# Side-chain replacements in a minibinder against a putative Bacillaceae phosphoesterase

The binder covered a surface of the putative phosphoesterase SAMN05421503_2290, from Bacillaceae, formed by a proline-containing loop, neighbouring strands, a second loop and one side of a helix. All structures and binding outcomes described here were computed, not measured.

Target sequence: MNYTIAFFPSEHVQQEANSYRKRFDAAYALIKPHVKIRQPFTLNENELIDAVSELKRIARDTAPFSYTIEKVSTFAPAHNTLYFKVSPTEDLVNLHERLYQGFFDGEKKYNFVPHITIAQELSNGEYADLHGTLKLKTFQFHEEVTQFHLLEQQTDGKWTVKESFTLGEE

Starting 84-residue minibinder: QEDPREAIRQVVLLLIALYIEEGDMDKDVLPESVQKEAQEALENGEAREIFKKFLGLDLSPEEKQEKLKEKIKAFLKEVGFEVD

A model of the two together, with the target as the first chain:
């Protein structure tokens, strides 16, 4: 089974993201707005038990933290992808790093740029129009992370919450 | 004679710095060492001269922008930037 680890922004930020995603992001049908903190990996049934146990430990040892969203940014020119830029606070970066250590050891292929995708695979014309407008917008979303989630990919490609982990408990 | 690969690299780093200043690229996709190199390339006189000559070419603004994007894109691939 394919898994990833993410947290969800507030309903308000999800509504804002979805106002673009419905038209400009095919993943709208597959997964709700999210911040991915561990790239996908595979687990069998025995590994899943161990993964859940380790995620409980990581969550217990991580205090709740906050982040902000102040602008739209881009992976252009590499990819015509627009996203709400999530502030890479020390707490968020540390959580991401723990999810590549020990049981979750794995190769990091790129810098960690925490984000909520709002548009992707845009044509050059779509990108120019949308980015030109959105790069001038500012936001002041203040968000709090109290949980992260293990997401499981279903056979139809949709991602569902397998288990949720509350930060700082126990 | 000068190493043309290094001169081209400095021009691309200069372009990256300018794209970041304009909000056309996110600096955080780059390793910090490359971010520093891009910032330093703003002060590179040879790179500035080459870029100035490029801007004087008889091409449309759209053609110039497309050529610049392709150079940055190739550089990002070389430094290992990928989005899964």
């Amino acid at each position: 089974m394919n898994y990833t680890i993410a947290f969800f922004p507030s309903e308000h930020v999800q509504q804002e993201a979805n106002s673009y995603r419905k038209r400009f992001d095919a993943a709208y049908a597959l997964i709700k707005p999210h911040v991915k903190i561990r790239q996908p990996f595979t687990l069998n049934e025995n590994e899943l038990i161990d993964a859940v146990s380790e995620l409980k430990r990581i969550a217990r040892d991580t205090a709740p933290f906050s982040y902000t969203i102040e602008k739209v940014s881009t992976f252009a020119p590499a990819h015509n992808t627009l996203y709400f830029k999530v502030s890479p606070t020390e707490d968020l970066v540390n959580l991401h790093e723990r999810l590549y250590q020990g049981f979750f050891d794995g190769e990091k292929k790129y810098n960690f740029v925490p984000h909520i995708t709002i548009a992707q695979e845009l044509s050059n014309g779509e990108y120019a129009d949308l980015h030109g407008t959105l790069k001038l917008k500012t936001f002041q979303f203040h968000e709090e992370v109290t949980q992260f989630h293990l997401l499981e990919q279903q056979t139809d490609g949709k991602w569902t919450v397998k288990e949720s982990f509350t930060l700082g408990e126990e | 004679q000068e190493d043309p690969r290094e001169a081209i690299r400095q021009v691309v780093l200069l372009l990256i710095a300018l794209y970041i200043e304009e909000g056309d690229m996110d600096k955080d996709v780059l390793p910090e060492s490359v971010q520093k190199e891009a910032q330093e390339a703003l002060e590179n006189g040879e790179a500035r001269e080459i870029f100035k000559k490029f801007l004087g070419l008889d091409l449309s603004p759209e053609e110039k922008q497309e050529k610049l994007k392709e150079k940055i894109k190739a550089f990002l691939k070389e430094v290992g930037f990928e989005v899964d």

Binder loop residues 23–30 ran from the target's helix (His131, Lys135) across its strands (Ser73, Tyr83, Lys85) to Asn111. Binder helix 4 and the C-terminal tail lay against the target's Phe75–His79 loop. Each trial was compared with the working design, the best obtained up to then. Replacements always refer to the binder.

## The acidic loop and its surroundings

In trial 1, Asp24Tyr + Asp28Glu was predicted to impair binding severely. Asp24 had formed a salt bridge with target Lys135, and Asp28 another with Lys85. Tyrosine removed one charge and glutamate lengthened the reach of the other, so either could have disturbed the pairing. The variant had no reliable pose.

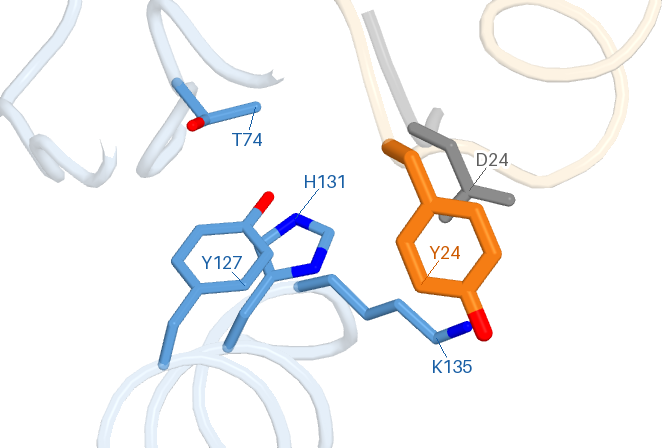
Asp24Tyr near target Tyr127, His131 and Lys135, with the old side chain gray, the new one orange and target residues blue. The close-ups each come from a single predicted structure, whose polar contacts are dashed; the text counts only contacts that most of the models share.

Glu22Tyr + Lys69Tyr, in trial 2, was strongly disfavored by the calculation. The backbone of Glu22, in helix 1, had hydrogen-bonded to target Lys135, while Lys69, in helix 4, had rested on Pro77. Aromatic rings may have fitted poorly in place of these flexible chains, but the placement was too uncertain to tell.

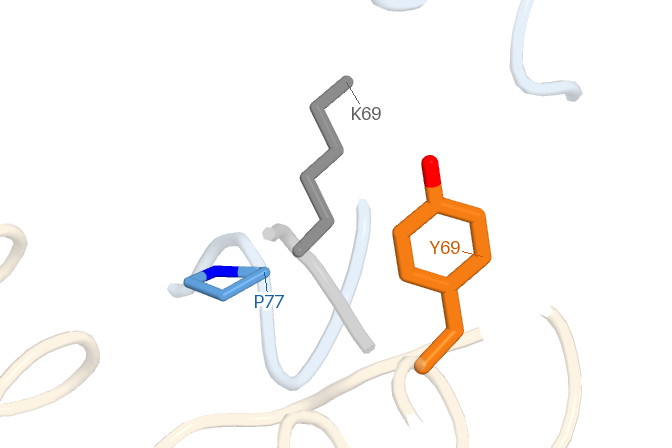
Lys69Tyr beside target Pro77, overlaid on the earlier pose.

Trial 3 introduced Asp28Leu + Lys73Arg and was expected to reduce affinity greatly. Leucine could not reproduce the salt bridge from Asp28 to target Lys85, whereas Lys73 of helix 4 had only grazed Pro77 and Ala78. The lost charge was a plausible cause, although no dependable complex emerged.

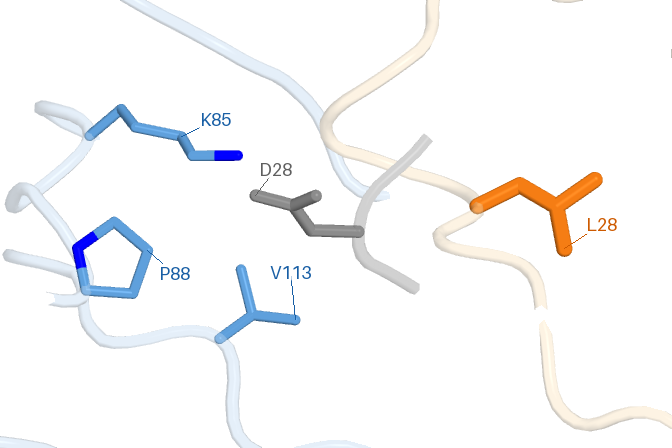
Asp28Leu near target Lys85, Pro88 and Val113, overlaid on the earlier pose.

Leu30Phe + Glu82Asp (trial 4) was far inferior by the score. The backbone hydrogen bond from Leu30 to target Asn111 gave way to a faint contact, suggesting that the ring had shifted the loop. In the tail, Asp82 brushed target His79 and Tyr110 just as glutamate had.

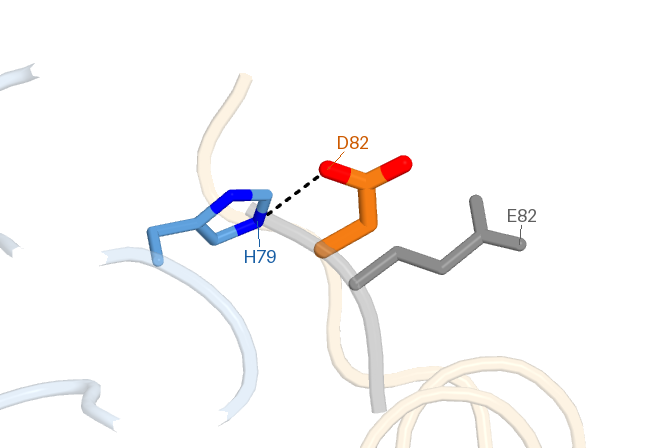
Glu82Asp near target His79.

For trial 5, Asp28Gly + Lys69Asp was predicted to be highly damaging. Glycine removed the carboxylate that had paired with target Lys85, and aspartate put a short acidic group where lysine had lain on Pro77. Neither effect could be separated, and the pose was unresolved.

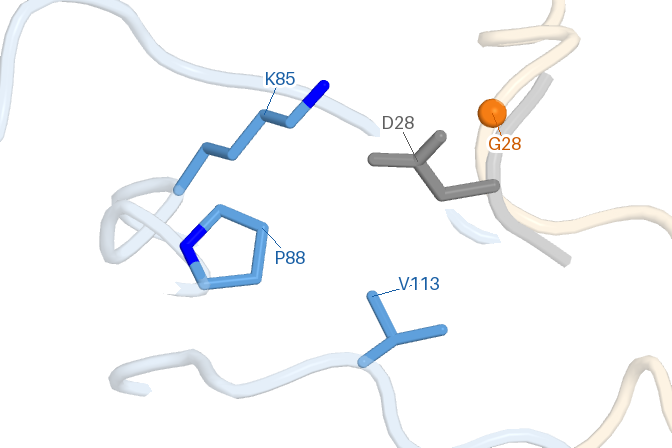
Asp28Gly near target Lys85, Pro88 and Val113.

The calculation also heavily disfavored Leu30Lys + Glu82Gln in trial 6. Leu30 had bonded to target Asn111 through its backbone, and Glu82 had made little contact. No credible pose was found, but together with trial 4 the result suggested that leucine might help position the loop. The starting design remained the working design.

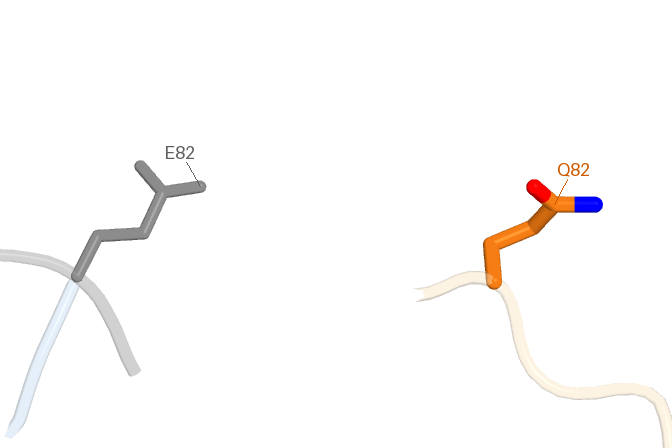
Glu82Gln, overlaid on the earlier pose.

## Helix 4, the tail and the strand contacts

Lys69Arg + Asp84Gln, in trial 7, was predicted to improve binding. Arg69 retained the packing on target Pro77 and added a hydrogen bond to Asn80, consistent with the reach of its guanidinium group. Asp84 had scarcely met target Gln39 and Tyr110, whereas neutral Gln84 lay against Phe75 and Tyr110 and hydrogen-bonded to the Val113 backbone. These gains apparently outweighed binder Phe81 leaving Phe75 and Ala78. Both replacements entered the working design.

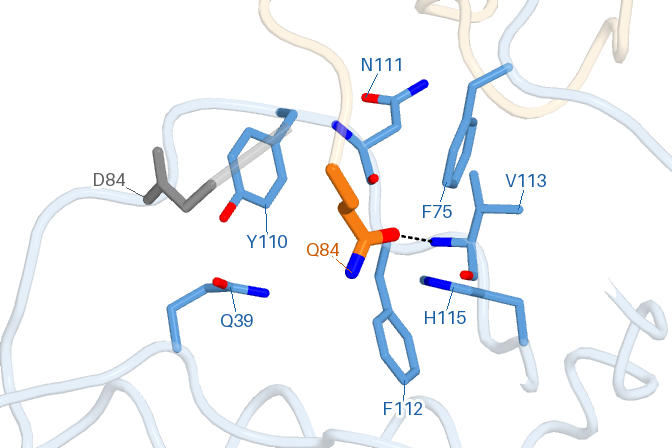
Asp84Gln among target Phe75, Tyr110 and Val113, with the old binder overlaid on the new pose.

In trial 8, Asp26Asn + Lys73Arg was expected to reduce affinity sharply. Binder Asp26 had hydrogen-bonded to target Ser73 and Tyr83 and formed a salt bridge with Lys85, while binder Lys73 had by then settled on Pro77. Asparagine has nearly the shape of aspartate without its charge, so the lack of a reliable pose suggested a need for the carboxylate.

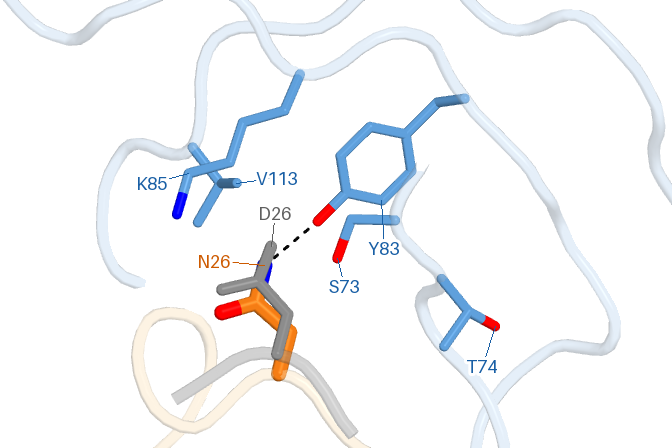
Asp26Asn near target Ser73, Tyr83 and Lys85.

Gly80Glu + Glu82Arg (trial 9) was predicted to be tolerated, with no clear change, and was not retained. Binder position 80 had no persistent target contact in either form. Arg82 kept glutamate's packing against target Lys109 and Tyr110 despite bringing a positive charge close to that lysine.

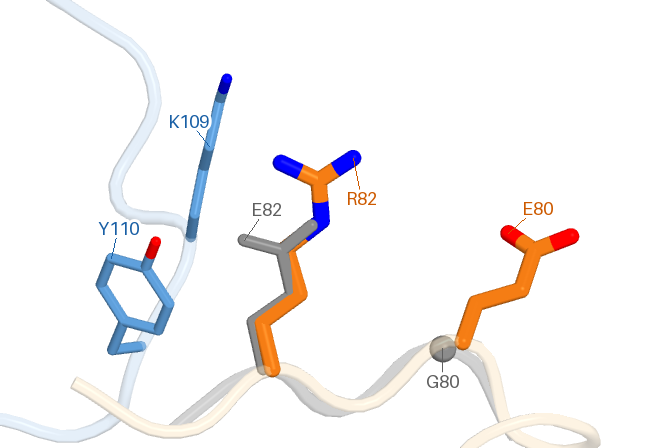
Gly80Glu + Glu82Arg with target Lys109 and Tyr110.

Trial 10, Val34Ile + Lys73Arg, was favored by the calculation. Position 34, in helix 2, stayed clear of the target. Arg73 extended lysine's packing from target Pro77 to Ala78 and hydrogen-bonded to the Pro77 backbone. Binder Glu82 exchanged its Tyr110 contact for a main-chain hydrogen bond with Lys109, and Gln84 gained packing on Val113. Both replacements were carried forward. Arg73 offered the more direct explanation, which implied that the losses in trials 3 and 8 had come from replacing the aspartates.

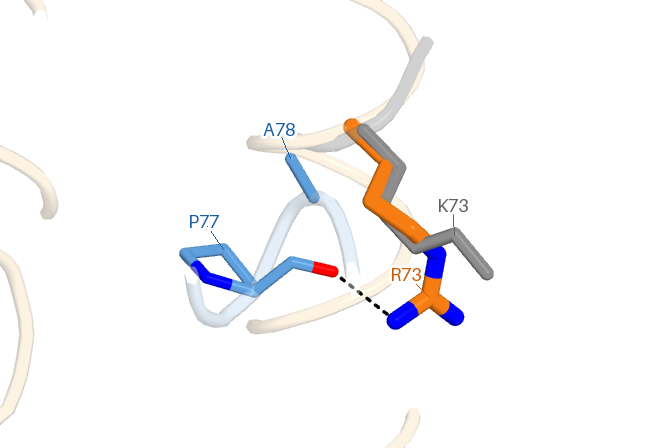
Lys73Arg beside target Pro77 and Ala78.

## The interface margins and the Pro77 patch

Glu22Ser + Gln39Lys was inferior by the score in trial 11. Ser22 preserved the backbone hydrogen bond to target Lys135, and binder position 39, in helix 2, made no lasting contact before or after. Binder Gln84 lost its hydrogen bond and packing with Val113, a change that the contacts at the replaced positions did not explain.

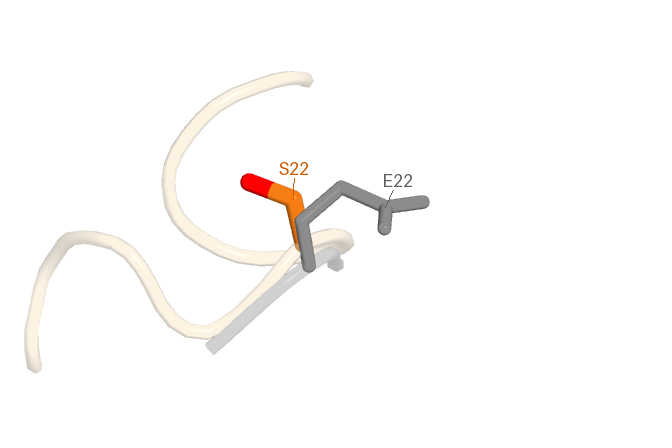
The Glu22Ser replacement.

In trial 12, Arg73Met + Leu76Ile was predicted to leave binding about the same and was not adopted. Methionine kept the packing on target Pro77 and Ala78 without arginine's hydrogen bond, and Ile76 lost leucine's marginal contact with Ala78. Binder Arg69 lost its bond to Asn80 and Gln84 its packing on Val113, while Glu82 regained Tyr110. The hydrogen bonds from these arginines therefore appeared dispensable here.

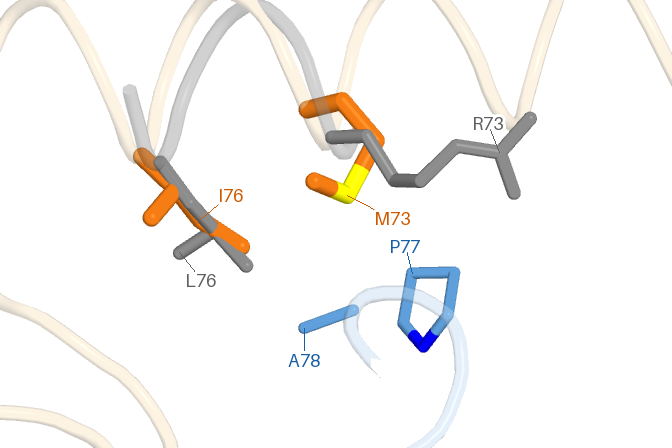
Arg73Met + Leu76Ile beside target Pro77 and Ala78.

Ile72Trp + Glu82Tyr (trial 13) was predicted to be very damaging. Trp72 still rested on target Pro77, as isoleucine had. Tyr82 lay against Tyr110 but lost glutamate's packing and main-chain bond with Lys109. Binder Arg69 also lost its bond to Asn80, and Gln84 detached from Val113. The added bulk may have displaced both helix and tail.

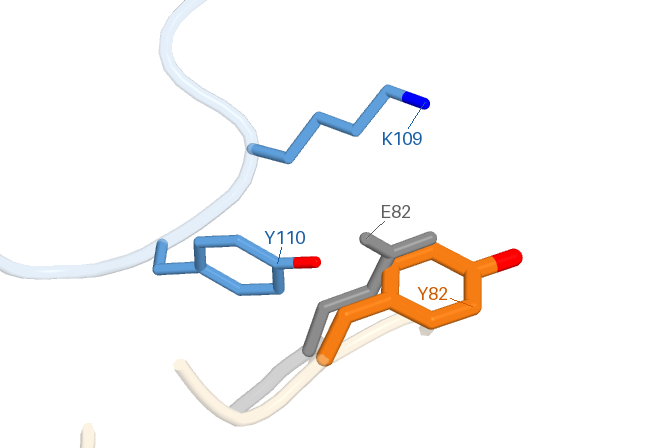
Glu82Tyr near target Lys109 and Tyr110.

Trial 14 combined Asp3Leu + Phe81Ile and was expected to enhance affinity. Position 3, in the N-terminal loop, lay outside the interface. Phe81 had been packed against target Tyr110 and Asn111, whereas Ile81 made no sustained contact. Binder Glu82 returned to Tyr110, but the hydrogen bonds from Asp28 to Asn111, Glu82 to Lys109 and Gln84 to Val113 disappeared. The contacts did not account for the gain. Both replacements joined the working design.

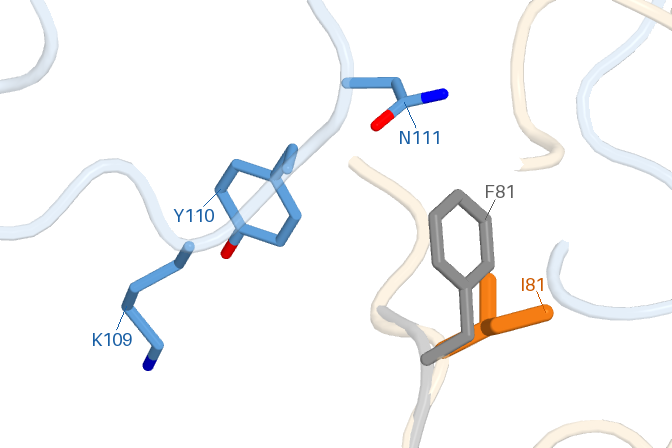
Phe81Ile near target Lys109, Tyr110 and Asn111.

Ile72Val + Leu76Met, in trial 15, was predicted to impair binding markedly. Val72 touched target Ala78 as well as Pro77, and Met76 packed more fully on Ala78 than leucine had. Further contacts appeared elsewhere, including binder Gln84 with His115, but the backbones of binder Val83 and Gln84 lost their hydrogen bonds to His79. Repacking of helix 4 may have pulled the tail out of register.

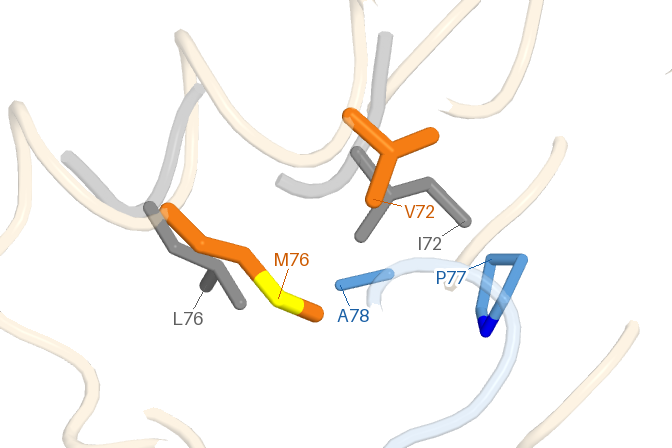
Ile72Val + Leu76Met beside target Pro77 and Ala78, with the old binder overlaid on the new pose.

Val11Ala + Lys27Pro (trial 16) was essentially neutral by the score and was not kept. Neither position 11, in helix 1, nor position 27, in the acidic loop, engaged the target consistently before or after replacement.

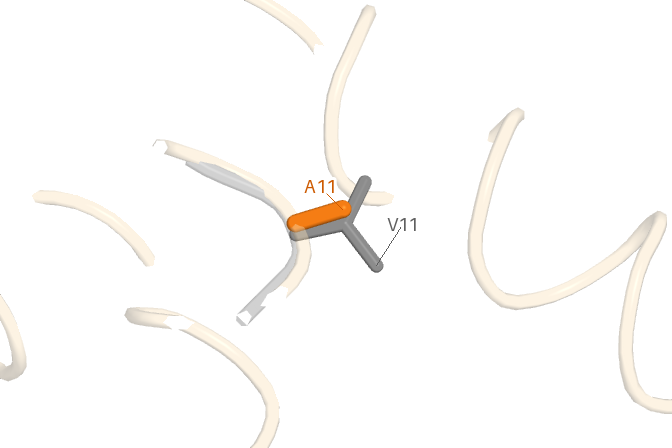
The Val11Ala replacement.

## The resulting interface

The best design came from trial 14 and carried Asp3Leu + Val34Ile + Lys69Arg + Lys73Arg + Phe81Ile + Asp84Gln. It was far superior to the start by the score, with a confidently modelled interface.

Final sequence: QELPREAIRQVVLLLIALYIEEGDMDKDVLPESIQKEAQEALENGEAREIFKKFLGLDLSPEEKQEKLREKIRAFLKEVGIEVQ

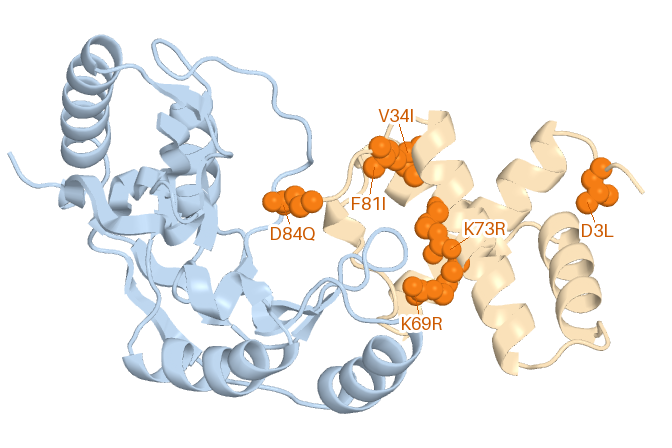
The final complex, with the target pale blue, the binder pale orange and side chains differing from the start as orange spheres.

On the target's strands and helix, the predictions favored short acidic side chains: binder Asp24 facing Lys135, Asp26 facing Ser73, Tyr83 and Lys85, and Asp28 also facing Lys85. Backbone hydrogen bonds from binder residues 22, 23 and 30 framed these pairs.

Around target Pro77 and Ala78, they favored nonpolar packing from binder Met25 and Ile72 and long side chains at 69 and 73, with arginine at both or methionine tolerated at 73. Target Phe75 was covered by binder Val29, Val83 and neutral Gln84, with the tail's backbone bonded to His79 and Glu82 resting on Tyr110.

Although replacements were always tested in pairs, the predictions argued against altering the three aspartates, replacing Glu22 or Leu30, resizing Ile72, or placing tyrosine or aspartate at 69. Additional contacts alone did not ensure better predicted binding.